# Designing a minibinder for a flavin reductase-like domain

The site poses a problem of mixed chemistry: nonpolar side chains lie among lysines and arginines, so a binder must cover an oily surface while accommodating positive charge. The target is an NADPH-dependent FMN reductase-like domain-containing protein from Eubacteriales, and the sequence may be just one of its domains.

Target sequence: MKITLIHGQNHKGSTYHIARMTAEKISDNIDEFFLPRDLSDGCSGCAACLYKGREHCPHSEKVGIIFDSMLSSDVIVIGSPNYVMGMTSHLKGFFEHIFTAWIGHRPEEGLLSKIAVVVSTGAILGTKGVTKSMAKQMFYLGIPKVYKLPFEVMAASWEGVDDKKKEQIAIKIDKTACKIKAKKGNTSPGIKYKFIFLMLRSFHKKNDLALFAVDKKYWTDKKWLGNERPWKHTK

The starting design is a helical minibinder of 85 residues: SIQEEIREALEELKELFEEKIEFLKKNGDRRSARRLERMLEFLERAANLLMSQLDKEDLEMVLKELERLIKKERRKFRRRKRRRR

Backbone model:
């Protein structure tokens, strides 16, 4: 089982430790990335990826290294501390760089059988909102099962977290890892994703807009305007 | 017609979800009840929109997915009711 582990920050605080522990409880085979260390450039909105293809993004090499790791992995673990009631700007920037993999553009079939874990830590409140936002990104990328691990740790450092709190976190991590190991290979998109797909299929069949020409060609080449469906190879 | 079959499936789903929502509220699980309310609202609006825009082949897929969901949710509800006994 291969894991892609993405940290939304460079420093190794509570979010880092919890995300790393989660990945390690699932598998030893981990590709680990830190943002901004491994991708520091934000999306400029040039739309080259939309009009020409993702390889035309000025940052496509560094983005591609991370995204290709996701595509080759069974499980994706993503952590972000609660920064001003949201995920880090660097993690949001990464999601912006890969938006063309959303169902609305050129979804990647390989994502429709994966599992994601989204982790957030904060001092007092807000981590449920952060993991909800991260899970929304996973849904539009087509990942059918997303586990959310929001924690309020009440400390400035991992070492400062109360031992009883650490034990509760460890129990939650263990339970989540067990569920993931049991679920590998048995995920597929739900009715919401499939209904959105059918709407977009109808849109592409009826429209020939320049803004979506690359998308429509991709859907056509995949035969999704005909009888093929991106989830046909999932359970 | 396929549209009428979809409307019948939506009505069956609505009846099932309303029963589940009432059960969840009676047992103090308001979070799960709200989640089902939002899901029902989405599915009704999405299915109506799809019926107005899709050809027969895609509407057969809509019906199949609704029927699949009804079976899944009915099985889950029967299990949940047994747990409370």
């Amino acid at each position: 089982m291969k894991i892609t582990l993405i940290h939304g920050q460079n420093h190794k605080g509570s979010t880092y430790h919890i995300a790393r522990m989660t990945a390690e409880k699932i598998s030893d085979n981990i590709d680990e990335f830190f943002l901004p260390r491994d991708l520091s450039d934000g999306c400029s909105g040039c739309a080259a990826c939309l009009y020409k293809g993702r390889e035309h993004c000025p940052h496509s090499e560094k983005v591609g290294i991370i995204f290709d790791s996701m595509l080759s992995s069974d499980v994706i673990v993503i952590g972000s501390p609660n920064y001003v009631m949201g995920m880090t700007s660097h993690l949001k920037g990464f999601f912006e760089h890969i938006f063309t993999a959303w169902i609305g553009h050129r979804p990647e079939e390989g994502l429709l059988s994966k599992i994601a874990v989204v982790v957030s830590t904060g001092a007092i409140l807000g981590t449920k909102g952060v993991t909800k936002s991260m899970a929304k990104q996973m849904f539009y990328l087509g990942i059918p099962k997303v586990y959310k691990l929001p924690f309020e740790v009440m400390a400035a450092s991992w070492e400062g977290v109360d031992d009883k709190k650490k034990e509760q976190i460890a129990i939650k991590i263990d339970k989540t890892a067990c569920k993931i190991k049991a679920k590998k290979g048995n995920t597929s998109p739900g009715i919401k994703y499939k209904f959105i797909f059918l709407m977009l299929r109808s849109f592409h069949k009826k429209n020939d807009l320049a803004l979506f020409a690359v998308d429509k060609k991709y859907w056509t080449d995949k035969k999704w305007l005909g009888n093929e469906r991106p989830w046909k190879h999932t359970k | 017609s396929i549209q009428e079959e979809i409307r019948e499936a939506l009505e069956e789903l609505k009846e099932l979800f309303e029963e589940k929502i009432e059960f969840l509220k009676k047992n103090g699980d308001r979070r799960s009840a709200r989640r089902l309310e939002r899901m029902l609202e989405f599915l009704e609006r999405a299915a109506n929109l799809l019926m107005s825009q899709l050809d027969k082949e895609d509407l057969e897929m809509v019906l199949k997915e609704l029927e699949r969901l009804i079976k899944k949710e009915r099985r889950k509800f029967r299990r949940r009711k047994r747990r409370r006994r």

All structures and outcomes here are computed, not measured, with each mutation's effect inferred from the predicted interface. Every mutation is in the binder, and each candidate is built from and compared with the current lead, the best design so far.

## The binder's loop and its flanking helices

Problem: Loop residue D55 forms a salt bridge with target K205, and M61 in helix 3 rests against target L198. What do D55S and M61K do together?

Solution: The candidate underperforms in silico by a wide margin. S55 makes no lasting contact, while K61 hydrogen bonds to target N227 but sits near target R201 and R229. Charge repulsion plausibly adds to the loss of packing and the salt bridge, though neither mutation is isolated.

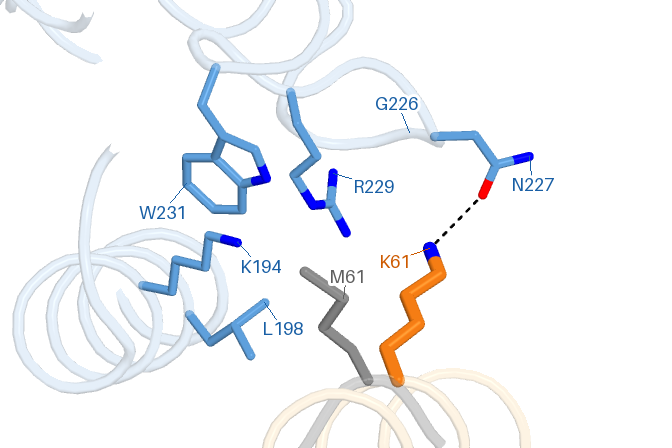
M61K near target L198, N227 and R229, with the old side chain gray, the new one orange and target residues blue. Here and below, any dashes link polar atoms that lie close in one sampled model; the discussion ignores those that don't recur across predictions.

Problem: L49 in helix 2 touches target M199, and E57 in helix 3 grazes target N227. How do L49M and E57V fare?

Solution: The pair is expected to hurt. Both positions keep their contacts, and binder M39, F42 and A46 gain packing, but binder Q53 loses its backbone hydrogen bond to target K206. That loss may contribute, although the contacts give no clear explanation.

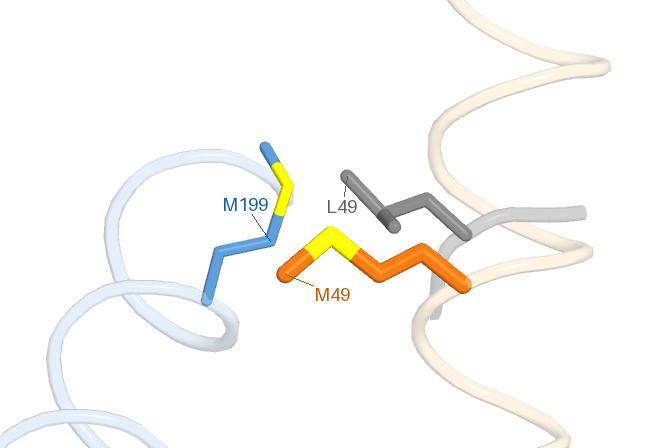
L49M beside target M199.

Problem: F42 in helix 2 lies against target K192, while D58 in helix 3 pairs with target R201 and R229. What follows from F42Y and D58Y?

Solution: This candidate badly underperforms in silico, and its placement on the target is too uncertain to read contacts from. Tyrosine cannot replace the aspartate's charge, but the added hydroxyl at 42 could also be responsible.

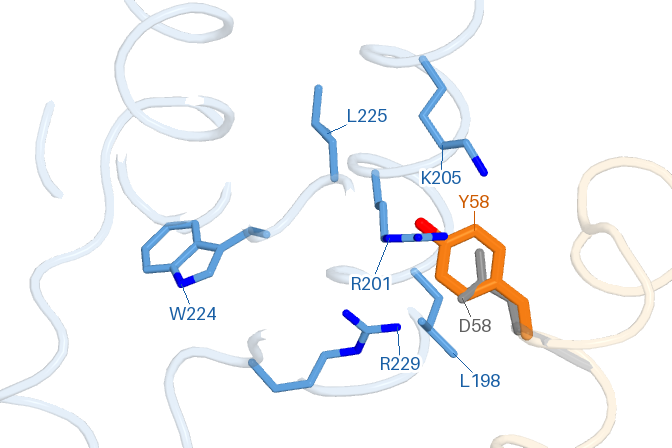
D58Y overlaid on the current lead's pose, near target L198, R201 and R229.

Problem: E57 only brushes target N227. Does E57S alone matter?

Solution: The prediction is essentially unchanged, and the starting design remains the current lead. S57 has no steady partner, suggesting that the glutamate contributes little.

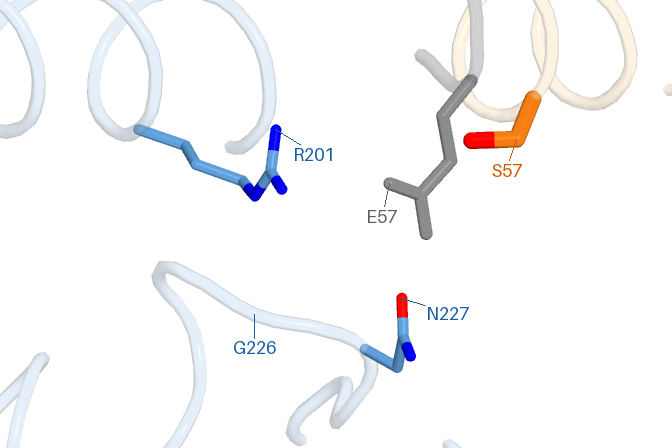
E57S near target R201, G226 and N227.

## The face of helix 2

Problem: L50 nestles against target F195, L198 and M199. What is the effect of L50Q?

Solution: It is expected to hurt severely. Q50 still touches L198 and M199 and hydrogen bonds to the backbone of F195. That bond probably cannot repay the cost of burying a polar amide among nonpolar side chains.

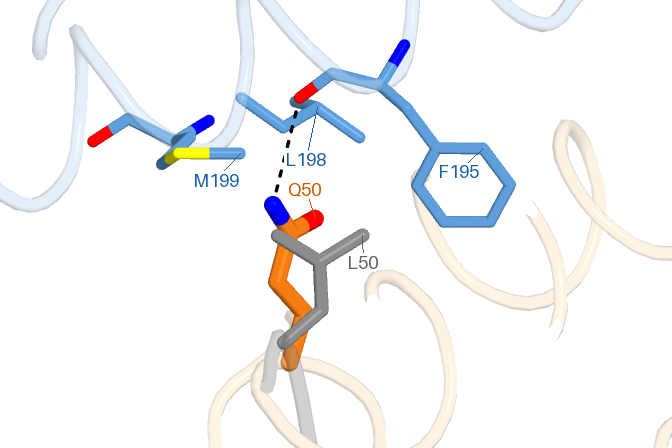
L50Q among target F195, L198 and M199.

Problem: L49 contacts target M199. What happens with L49F?

Solution: The candidate outperforms in silico and becomes the current lead. F49 keeps the M199 contact, while binder M39 now meets target K192 and binder F42 reaches M199. Those gains also accompanied L49M with E57V, so the likelier advantage is the broad aromatic ring itself, a good partner for methionine.

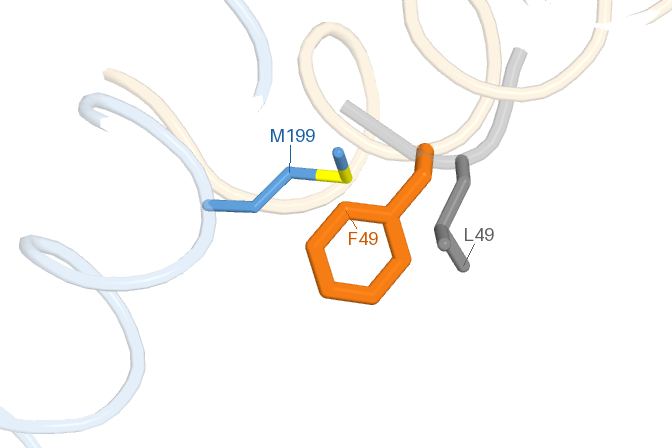
L49F beside target M199.

Problem: F42 now covers target K192, F195, I196 and M199, and D58 still bridges to target R201 and R229. What about F42H with D58F?

Solution: A large loss is predicted in silico, and no reliable bound arrangement emerges. Histidine is more polar than the ring it replaces, and phenylalanine offers the arginines no negative charge. Because these positions again change together, their shares of the damage are unknown.

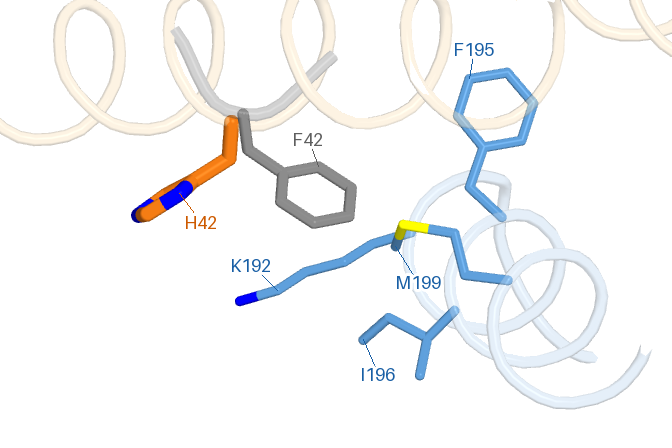
F42H overlaid on the current lead's pose, near target K192, F195, I196 and M199.

Problem: Q53 hydrogen bonds to target K206, and E57 lightly touches target N227. How does Q53E combine with E57S?

Solution: The combination is expected to help, and both mutations enter the current lead. E53 forms a salt bridge with K206 and a hydrogen bond with target S202, while S57 has no steady contact. Since E57S alone was neutral in the starting design, the new charge pair is the probable source.

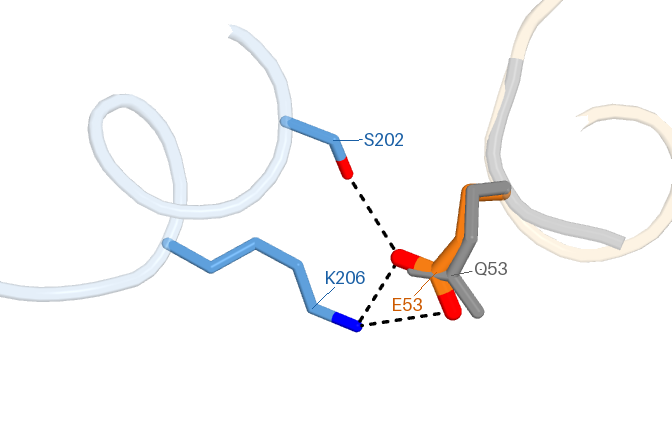
Q53E beside target S202 and K206.

## Helix 3 and the surrounding surface

Problem: R31 in helix 2 sits near the like charge of target K128, and M61 touches target L198. What comes of R31E and M61I?

Solution: This pair outperforms in silico and is carried forward. E31 has no steady contact, and I61 packs against target L198, R229 and W231. Binder D55 gains salt bridges to target R201 and K205, and binder S57 hydrogen bonds to R229, though binder L50 loses touch with target F195. Less repulsion, fuller packing or both could explain the gain.

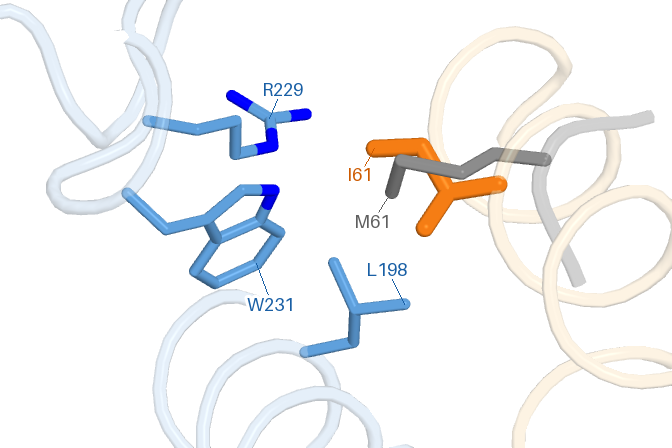
M61I among target L198, R229 and W231.

Problem: Neither I2 in helix 1 nor R45 in helix 2 steadily contacts the target. What do I2L and R45F change?

Solution: The candidate about matches the current lead and is not kept. L2 stays off the interface, while F45 reaches target M199. That methionine is already well covered, which may leave another ring little to add.

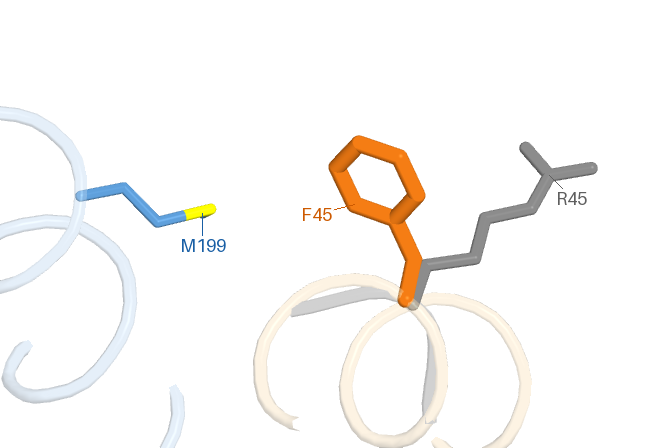
R45F near target M199.

Problem: I61 lies against target L198, R229 and W231. What does I61V do?

Solution: It underperforms in silico. V61 only skims L198, and binder D55 and S57 lose their polar contacts, although binder L50 regains target F195. Valine, one carbon smaller, seems too short to reach toward R229.

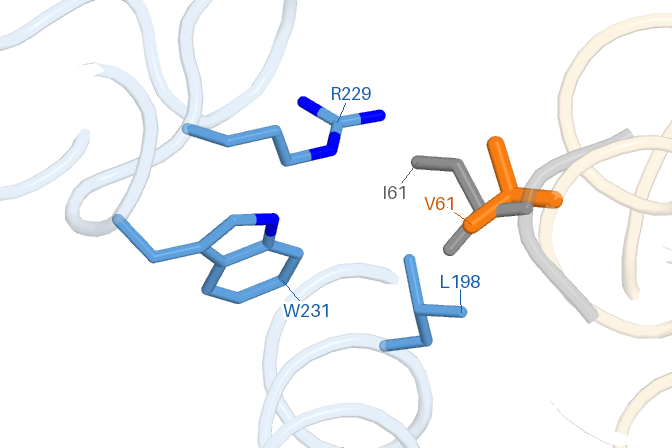
I61V near target L198, R229 and W231.

Problem: E41 in helix 2 and E67 in helix 3 have no steady target partners. How do E41D and E67K compare?

Solution: No real difference is predicted, so the current lead stays. Neither new residue engages the target, which probably explains why even a charge reversal is tolerated.

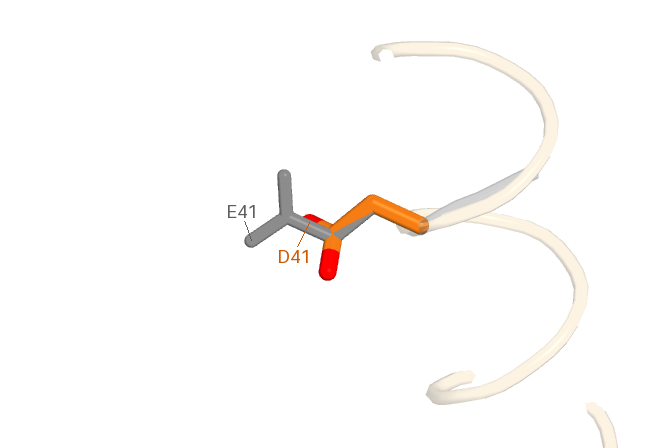
E41D, with no target residue close enough to draw.

Problem: E37 in helix 2 and K71 in helix 3 also lack lasting contacts. What about E37R and K71R?

Solution: The result is level in silico, and the pair is set aside. Neither arginine finds a partner on the target.

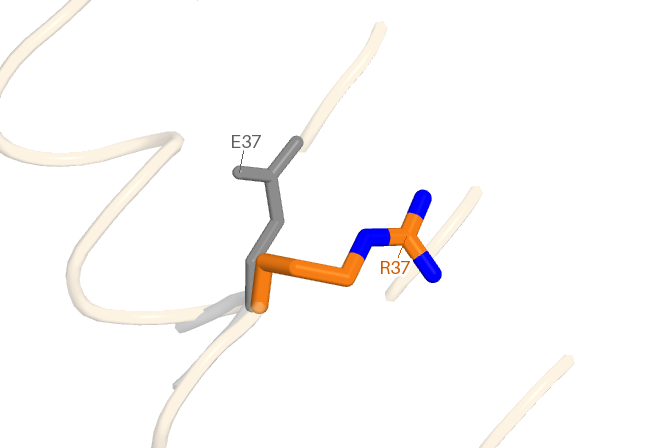
E37R, with no target residue within drawing range.

## Around target I191

Problem: R38 in helix 2 has no steady contact, while L69 in helix 3 leans on target I191. What results from R38E and L69T?

Solution: Together they are expected to hurt. E38 stays unengaged and T69 still touches I191. Binder D55 and S57 lose their polar contacts, while binder L50 regains target F195. Smaller, more polar threonine may cover I191 less well, but R38E cannot be excluded.

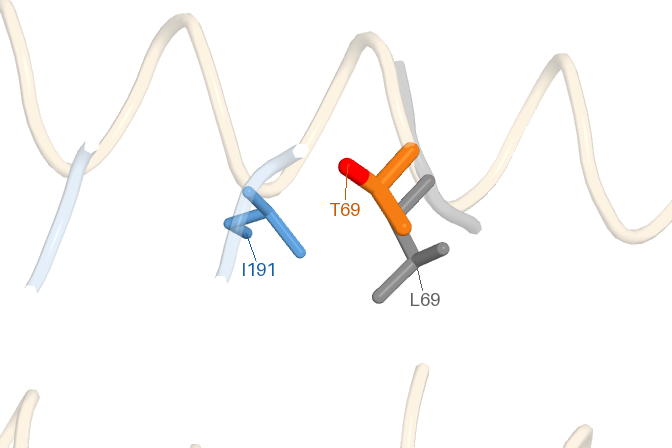
L69T beside target I191.

Problem: L43 in helix 2 packs against target I191 and F195. How does L43E perform?

Solution: The mutation underperforms in silico. E43 retains I191 but loses F195, and binder M39 parts from target K192. Despite the site's many positive charges, this spot is nonpolar and probably a poor home for a carboxylate.

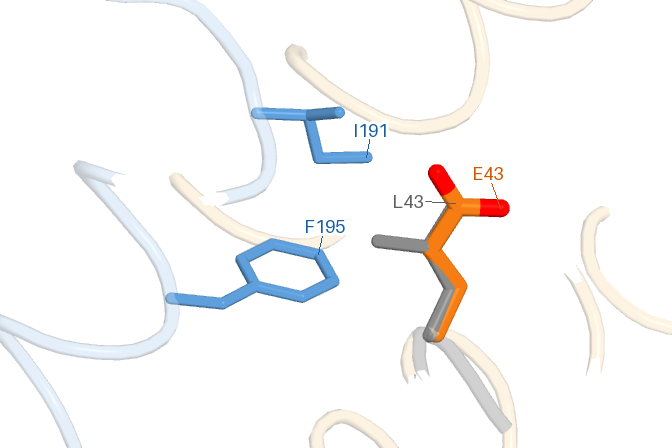
L43E beside target I191 and F195.

## Position 61 and the binder's periphery

Problem: I61 contacts target L198, R229 and W231, while R84 in the tail has no steady partner. What follows from I61E and R84A?

Solution: The candidate roughly ties the current lead and is not adopted. A84 stays unengaged, while E61 keeps L198 and forms a salt bridge with R229, perhaps offsetting lost packing. Binder L50 regains target F195, and the polar contacts of binder D55 and S57 vanish again, so their loss need not be costly.

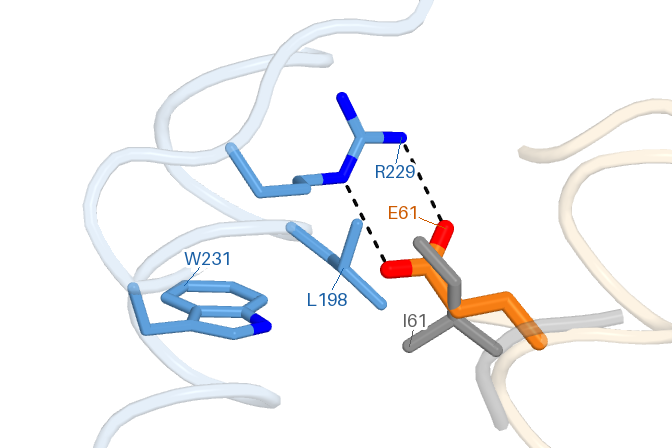
I61E among target L198, R229 and W231.

Problem: K14 in helix 1 and the terminal R85 make no lasting target contact. Do K14R and R85Q matter?

Solution: They are about neutral in silico and are not retained. Both new side chains remain outside the interface.

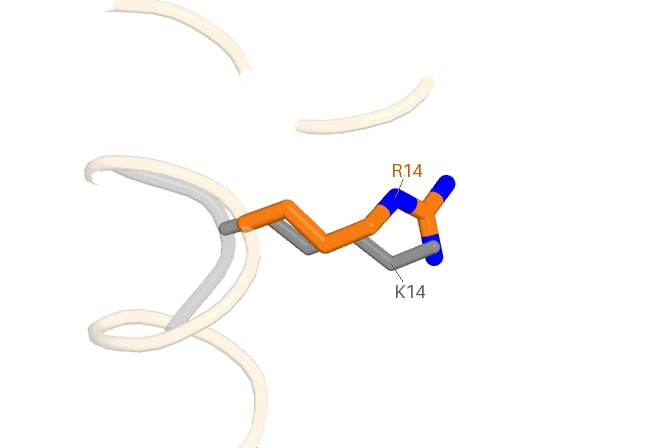
K14R, with no target residue near enough to show.

Problem: K25 in helix 1 has no steady target partner. What does K25R do?

Solution: The prediction barely moves, leaving the current lead in place. Arginine preserves the charge and adds no contact.

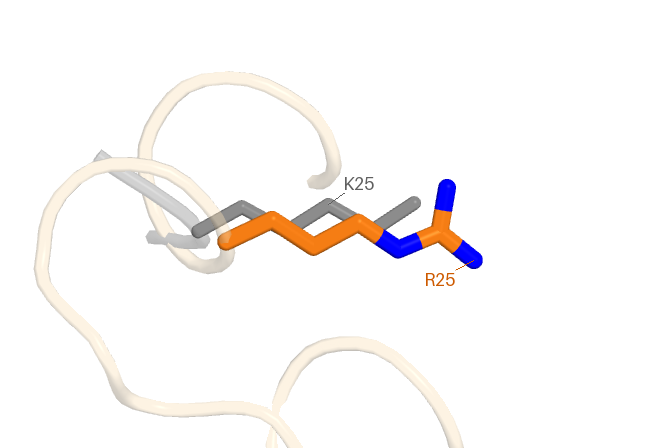
K25R, with no target residue close enough to appear.

## The resulting complex

The best design carries R31E, L49F, Q53E, E57S and M61I. It far outperforms the start in silico, and its interface is predicted with confidence.

Final sequence: SIQEEIREALEELKELFEEKIEFLKKNGDRESARRLERMLEFLERAANFLMSELDKSDLEIVLKELERLIKKERRKFRRRKRRRR

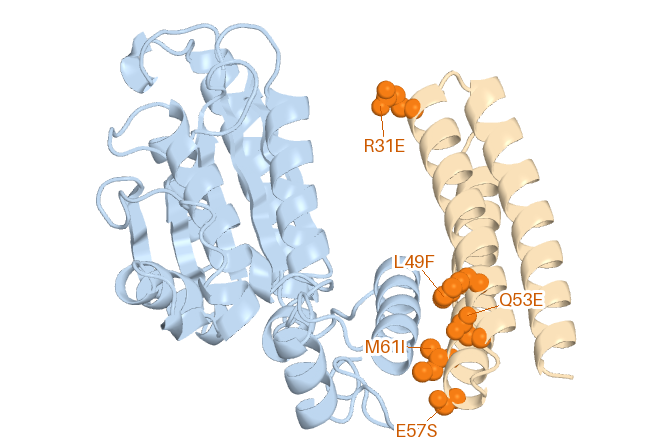
The whole final complex, with the target pale blue, the binder pale orange and side chains that differ from the start as orange spheres.

## What this target wants

The predictions favor a nonpolar face on helices 2 and 3 covering target I191, F195, I196, L198 and M199. Binder F42, L43, A46, F49, L50, V62, L66 and L69 supply it. The clearest evidence supports leucine at 43 and 50 and phenylalanine at 49.

Around that face, they favor acidic side chains placed to meet positive charges: binder E53 at target K206, D58 at target R201 and R229, and, less certainly, D55 at target R201 and K205. Binder E65 pairs with target K194 but is untested. Position 61 appears to need enough reach to engage target R229, whether through isoleucine's packing or glutamate's charge.

The predictions argue against polar residues at 43 or 50 and valine at 61. Evidence from paired mutations also cautions against lysine at 61, threonine at 69, and replacing F42 and D58 together. Changes outside the interface are generally expected to make little difference.